# Antibody Fv variants against a Microbacterium DUF2470 domain-containing protein

The binder covers a helical surface of a DUF2470 domain-containing protein from Microbacterium, where a hydrophobic patch lies alongside histidines, acidic residues and arginines. All structures and binding effects described here are computed predictions, not experimental findings.

Target sequence: MTLHFEADVVHAVLAHLNDDHAEASRAIVHAFADATASDVSMVGLDGDGGDWEYTDAAGDVVHTRIPWPHEVTERDEVRDTFDALHARARERLGGRPHSR

Starting antibody Fv: VH: EVQLVQSGAEVKKPGSSVKVSCKASGGIFSLSSISWVRQAPGQGLEWMGGIKLYFRLTNYAQKFQGRVTITADESTSTAYMELSSLRSEDTAVYYCARRPSYEKNQGVSWGQGTLVTVSS VL: NFMLTQPHSVSESPGKTVTISCTRSSGSIGSGSVYWYQQRPGSAPTTVIYRNNERPSGVPDRFSGSIDSSSNSASLTISGLKTEDEADYYCQSYDSSVDSLVFGGGTKLTVL

The two are predicted to dock like this:
Amino acid sequence: MTLHFEADVVHAVLAHLNDDHAEASRAIVHAFADATASDVSMVGLDGDGGDWEYTDAAGDVVHTRIPWPHEVTERDEVRDTFDALHARARERLGGRPHSR
Amino acid sequence: EVQLVQSGAEVKKPGSSVKVSCKASGGIFSLSSISWVRQAPGQGLEWMGGIKLYFRLTNYAQKFQGRVTITADESTSTAYMELSSLRSEDTAVYYCARRPSYEKNQGVSWGQGTLVTVSS
Amino acid sequence: NFMLTQPHSVSESPGKTVTISCTRSSGSIGSGSVYWYQQRPGSAPTTVIYRNNERPSGVPDRFSGSIDSSSNSASLTISGLKTEDEADYYCQSYDSSVDSLVFGGGTKLTVL
């Protein structure tokens, strides 16, 4: 059963992740959706995964959904799960901490 | 508009602890983060740690790990910072600062500051 | 783990424009939002810029913020300087690797 968060909580989480963890979102989208993506932002999440939008090489806005490596059952697990997905993205891209 | 009111000034002996409170009014407390920032006399701003209420996540500056504890009570919209094993160099004004994660046209709100003096 | 470097002081005459720089030592300035705070003597800081270039309600539009990726820096620009702008100014960013706020060392603005 997919955990859904209250809309206000989702907005607060997305705002923080987009403001202060934008590089993680870029790595996640590059690793699991489109290596050429630009203008990456996170636009949703629930207990099963996150949703991102980006601009592809053709200039089109694309929505993609990427599952969490672990199902989230509590709000206080969201950050650890986001970090786990980011770590998997870095490993897939070659593991360099400062790769952009 | 969000206002932060902190507890009053304290005089402490070396080796003791201090707990400063920060009560928020206005805004939605659970949708923000609260940081604790101190300023020694004549010095700049130094981040001690903070709590992200929307994640229920607490982080501490490495310098203060083991001495600082940050908590919050959502029912009273109050954050707390406790600093233990006080030394004279901990004499400073301690600020809480609230950063809303989502609300537009709002910056960080700052409490009025709490002077903590550590003297023998 | 990075530092934010600001000039120690800047000065300019009323009516003129100053720019206060905030240079990040490692990693991209764009990886976290930049905030600017004003602090008058004896007072708590107040926010003049949030999220790189946004102004809170009540902050005059002569305050503006910008990001420059090529110099890896943020800037606070104050035009039409007034004597009441004399204060200390701090930049602040976010270190996502350790979830910590990082403050610049502060800049004393003198309006002569």

Binder residues carry H: for the heavy chain or L: for the light chain and are numbered sequentially along each. Target residues have no prefix, so H16 is a target histidine. Each variant is made from, and compared with, the working design, meaning the best so far.

## L:Y94R

L:Y94R in CDR-L3 is expected to lower affinity for the target sharply. The tyrosine rests against H16, D20 and H21, whereas the arginine variant cannot be placed reliably on the target. A long cationic side chain may suit this site poorly, but there are no dependable contacts to confirm it. The tyrosine stays.

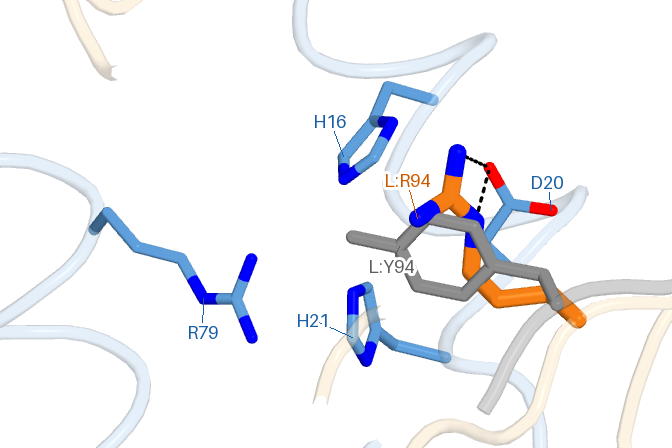
L:Y94R is shown with the old side chain in gray, the new one in orange, and target residues H16, D20, H21 and R79 in blue. In every panel, a dashed line is a polar contact in that particular model; some don't hold up in repeat predictions, and the text doesn't count them.

## H:R56N

With H:R56N in CDR-H2, predicted binding is about the same. The arginine lies against D76 but also near the like-charged R75, while asparagine makes no lasting target contact. Relief of repulsion may offset the lost packing. The replacement is not kept.

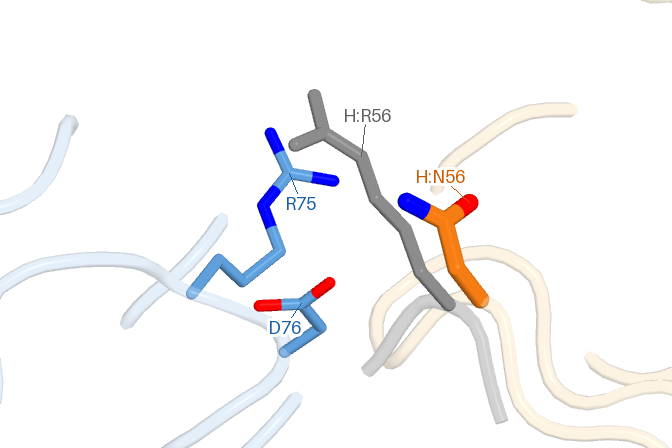
H:R56N is shown beside target residues R75 and D76.

## L:G32S

After L:G32S in CDR-L1, the binder is predicted to gain affinity. Glycine only grazes D19 and D20, whereas serine sits against D20 and hydrogen-bonds to its backbone. L:S33 and L:Y35 gain hydrogen bonds to D19, although L:S33 loses its backbone bond to D20. The small polar side chain appears to improve the network around these aspartates, and it enters the working design.

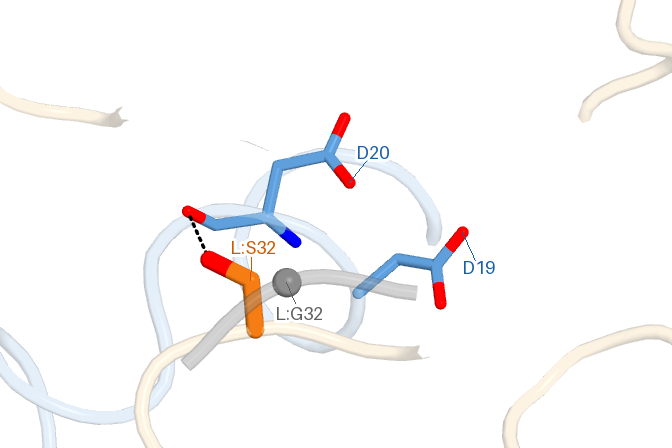
L:G32S is shown with target residues D19 and D20.

## L:Y94D

One would expect the L:Y94D variant to bind about as tightly as the working design. Aspartate gives up the ring's packing and puts negative charge near D20, while H:R99, L:S32 and L:S33 lose bonds to D19 or D20. New contacts elsewhere may compensate, including a hydrogen bond from H:Y54 to H16 and a salt bridge from H:E74 to R75. The tyrosine is retained.

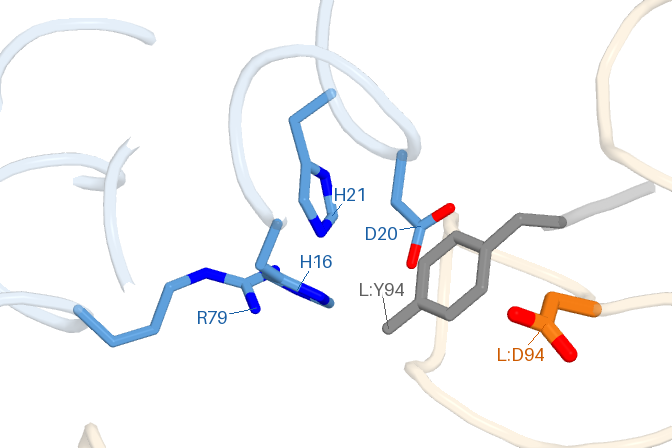
L:Y94D is shown among target residues H16, D20, H21 and R79.

## H:R99N

H:R99N in CDR-H3 is expected to leave affinity essentially intact. Arginine forms salt bridges with D19 and D20; asparagine has no persistent partner on the target, and L:Y35 loses its bond to D19. The contacts do not explain why these losses cost so little. The working design is unchanged.

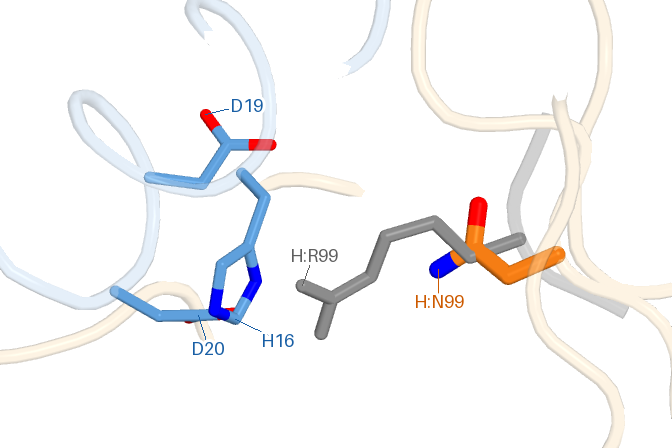
H:R99N is shown near target residues H16, D19 and D20.

## L:S31D

With L:S31D in CDR-L1, the binder is modelled to bind better. Serine hydrogen-bonds to E23, whereas aspartate lies against E23 and forms a salt bridge with R26. Pairing with this arginine probably outweighs both the lost hydrogen bond and the nearby acidic side chain. L:S31D joins L:G32S in the working design.

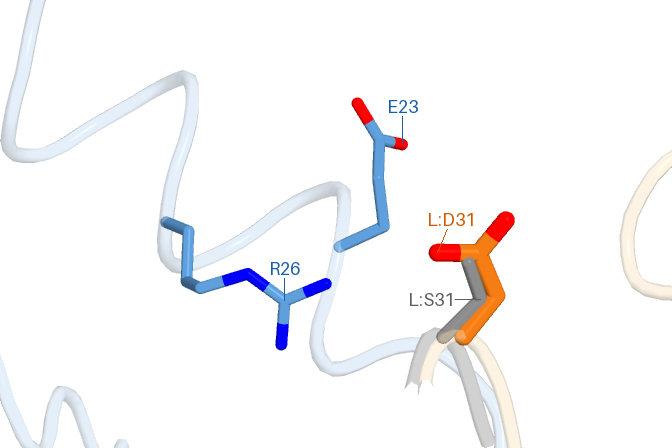
L:S31D is shown with target residues E23 and R26.

## H:R99Y

After H:R99Y, computed affinity is on a par with the working design. Tyrosine gives up the salt bridges to D19 and D20 and finds no stable contact. Elsewhere, H:Y102 gains packing against A12, while H:R56 and L:S33 lose contacts. Together with H:R99N, this suggests that the bridges add little net benefit. The replacement is not adopted.

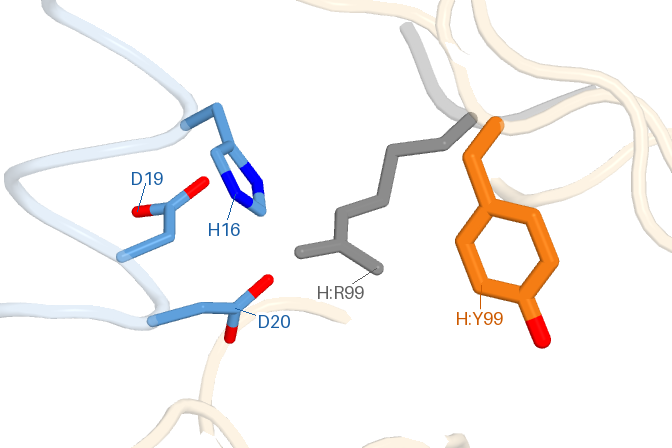
H:R99Y is shown beside target residues H16, D19 and D20.

## L:S33A

The L:S33A variant, altered in CDR-L1, would be expected to bind about as tightly as the working design. Removing the hydroxyl removes its hydrogen bonds to D19, but alanine keeps the packing and the backbone-to-backbone bond with that residue. These surviving contacts may be the ones that matter. Serine stays.

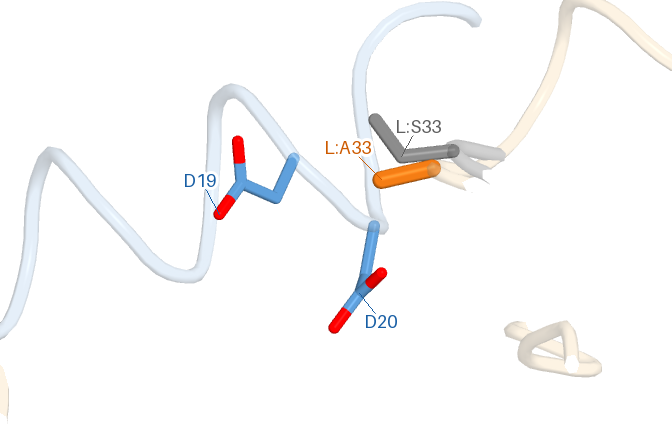
L:S33A is shown with target residues D19 and D20.

## H:Y54R

H:Y54R in CDR-H2 is expected to lower affinity greatly. Tyrosine covers A12, V13 and H16, and no reliable bound arrangement emerges with arginine. One possible reason is the cost of placing a positive charge on a largely nonpolar patch near R75. The variant is dropped.

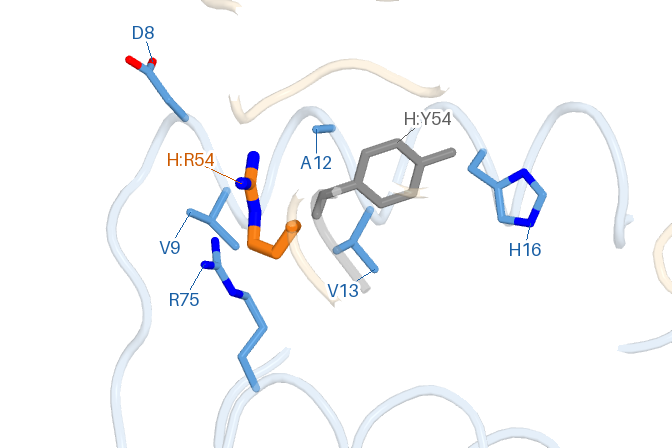
H:Y54R is overlaid on the earlier design's pose, with target residues D8, V9, A12, V13, H16 and R75.

## L:Y94P

With L:Y94P in place, predicted binding is worse. Proline still touches D20 but no longer reaches H16 or H21. CDR-L1 gains backbone bonds to A22 and R26, while L:S32 loses its bond to the D20 backbone and H:Y54 loses contact with V13. Proline's constrained backbone may shift the neighboring loop without making up for the missing aromatic ring. The replacement is discarded.

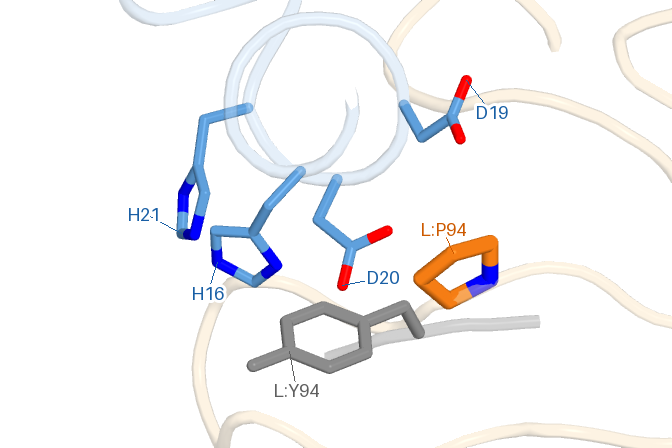
L:Y94P is shown among target residues H16, D19, D20 and H21.

## L:Y94N

After L:Y94N, the binder shows a predicted loss of affinity. Asparagine touches and hydrogen-bonds to D20 but gives up the tyrosine's contacts with H16 and H21, and H:R56 loses its packing against D76. The histidine contacts may be missed here because the compensating heavy-chain contacts seen with L:Y94D do not appear. Tyrosine remains.

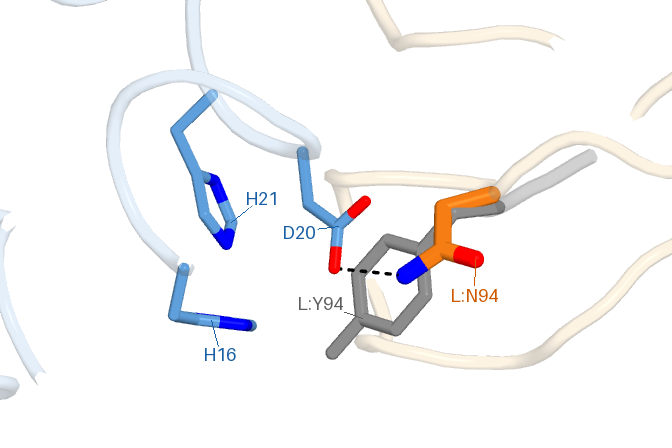
L:Y94N is shown with target residues H16, D20 and H21.

## L:S96I

One would expect L:S96I in CDR-L3 to make the binder bind more weakly. Serine and isoleucine both lie against H21, so the contacts do not account for the difference. A bulkier, nonpolar side chain may fit these polar surroundings less well. The variant is set aside.

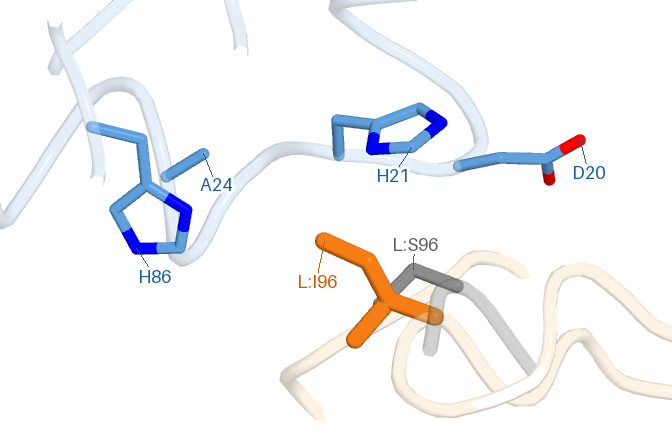
L:S96I is shown near target residues D20, H21, A24 and H86.

## H:K52Q

H:K52Q in CDR-H2 is expected to leave affinity about where it is. Lysine leans on H16, whereas glutamine hydrogen-bonds to it. L:S33 gains a backbone bond to D20, and L:D31 loses contact with E23. Either way of engaging H16 seems adequate, so the positive charge looks dispensable. The working design keeps lysine.

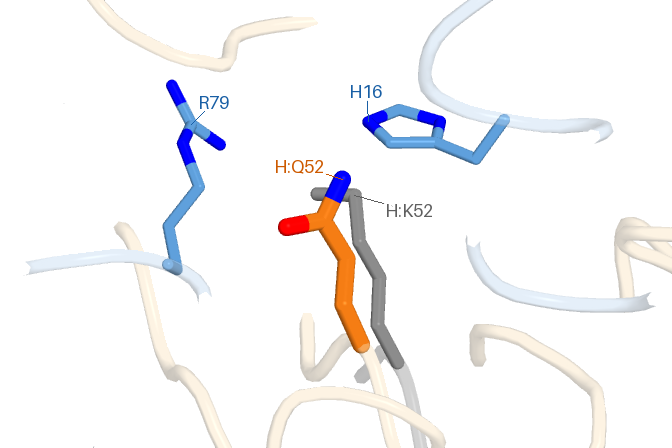
H:K52Q is shown with target residues H16 and R79.

## H:F55W

With H:F55W in CDR-H2, the binder is modelled to bind less well. Phenylalanine nests among V13, H16, L17, V78 and R79. Tryptophan keeps these contacts except for V78, and the adjacent H:Y54 loses its packing against A12 and V13. The larger ring probably disturbs the loop's fit, a cost not repaid by H:R56 moving clear of R75. Phenylalanine is retained.

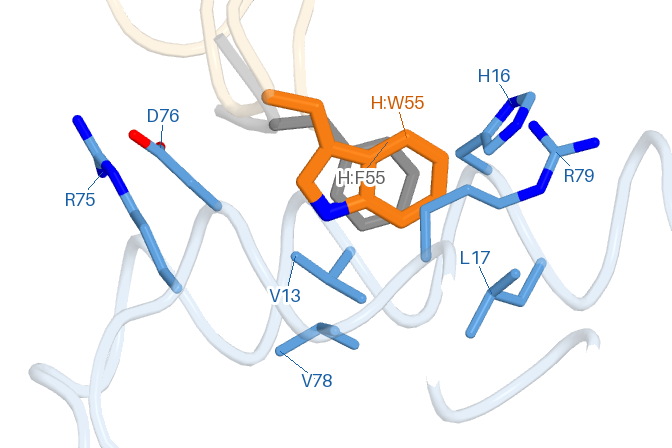
H:F55W is shown among target residues V13, H16, L17, R75, D76, V78 and R79.

## H:Y54T

After H:Y54T, the binder shows a computed gain in affinity. Threonine keeps the contacts with A12 and V13, gives up H16, and adds a backbone hydrogen bond to R75. H:R56 gains a salt bridge with D76 and H:Y102 reaches A12, although L:Y94 loses contact with H16. The compact, uncharged side chain may let CDR-H2 settle toward R75 and D76 while still covering the nonpolar patch. The replacement is carried forward.

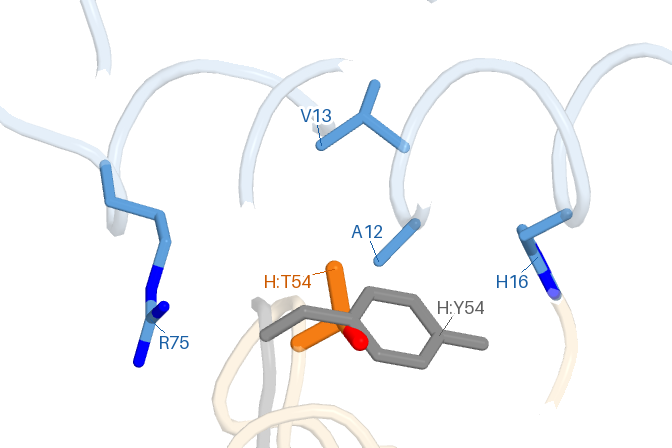
H:Y54T is shown with target residues A12, V13, H16 and R75.

## L:S33A with H:T54 present

On the updated working design, one would expect the L:S33A variant to bind about as tightly as its parent. Alanine again loses the side-chain hydrogen bond to D19 while preserving the backbone bond and packing, which supports the inference that the hydroxyl adds little. Serine is kept.

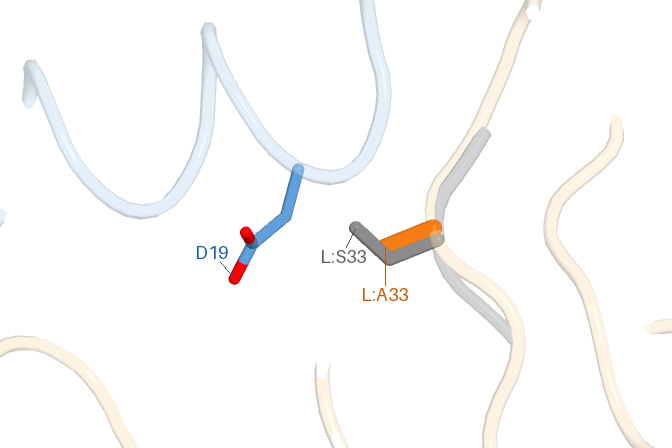
L:S33A is shown beside target residue D19.

## The resulting design: L:G32S + L:S31D + H:Y54T

The best design overall carries L:G32S + L:S31D + H:Y54T. It is predicted to bind far better than the starting Fv, and its interface is modelled with confidence.

Final sequence: VH: EVQLVQSGAEVKKPGSSVKVSCKASGGIFSLSSISWVRQAPGQGLEWMGGIKLTFRLTNYAQKFQGRVTITADESTSTAYMELSSLRSEDTAVYYCARRPSYEKNQGVSWGQGTLVTVSS VL: NFMLTQPHSVSESPGKTVTISCTRSSGSIGDSSVYWYQQRPGSAPTTVIYRNNERPSGVPDRFSGSIDSSSNSASLTISGLKTEDEADYYCQSYDSSVDSLVFGGGTKLTVL

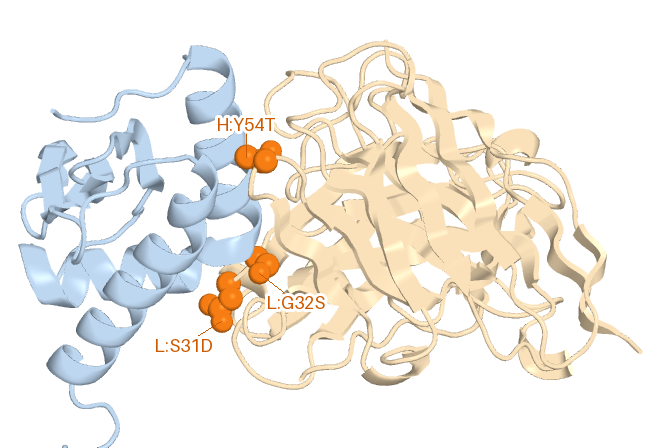
The whole final complex is shown with the target in pale blue, the binder in pale orange, and the side chains changed by L:G32S + L:S31D + H:Y54T as orange spheres.

## What the predictions favor against this target

On the hydrophobic patch, the predictions favor close fit over bulk. H:55 does better as phenylalanine than as tryptophan against V13, H16, L17 and R79. At H:54 they favor a compact threonine, which covers A12 and V13 while its backbone bonds to R75. H:L31 and H:Y102 extend the packing along the helix, though neither is varied.

On the polar side, they favor an aspartate at L:31 to pair with R26, a serine at L:32 to bond to the D20 backbone, and a small serine at L:96 beside H21. Tyrosine is unbeaten at L:94, with only aspartate matching it, in an earlier design. Salt bridges from L:R51 to D19 and from L:D99 to R79 are present but untested. H:52, H:56, H:99 and L:33 tolerate the replacements tried, so a modelled salt bridge or hydrogen bond does not by itself make a side chain important.

The predictions argue against arginine at H:54 or L:94 most strongly, and also against proline or asparagine at L:94, isoleucine at L:96 and tryptophan at H:55.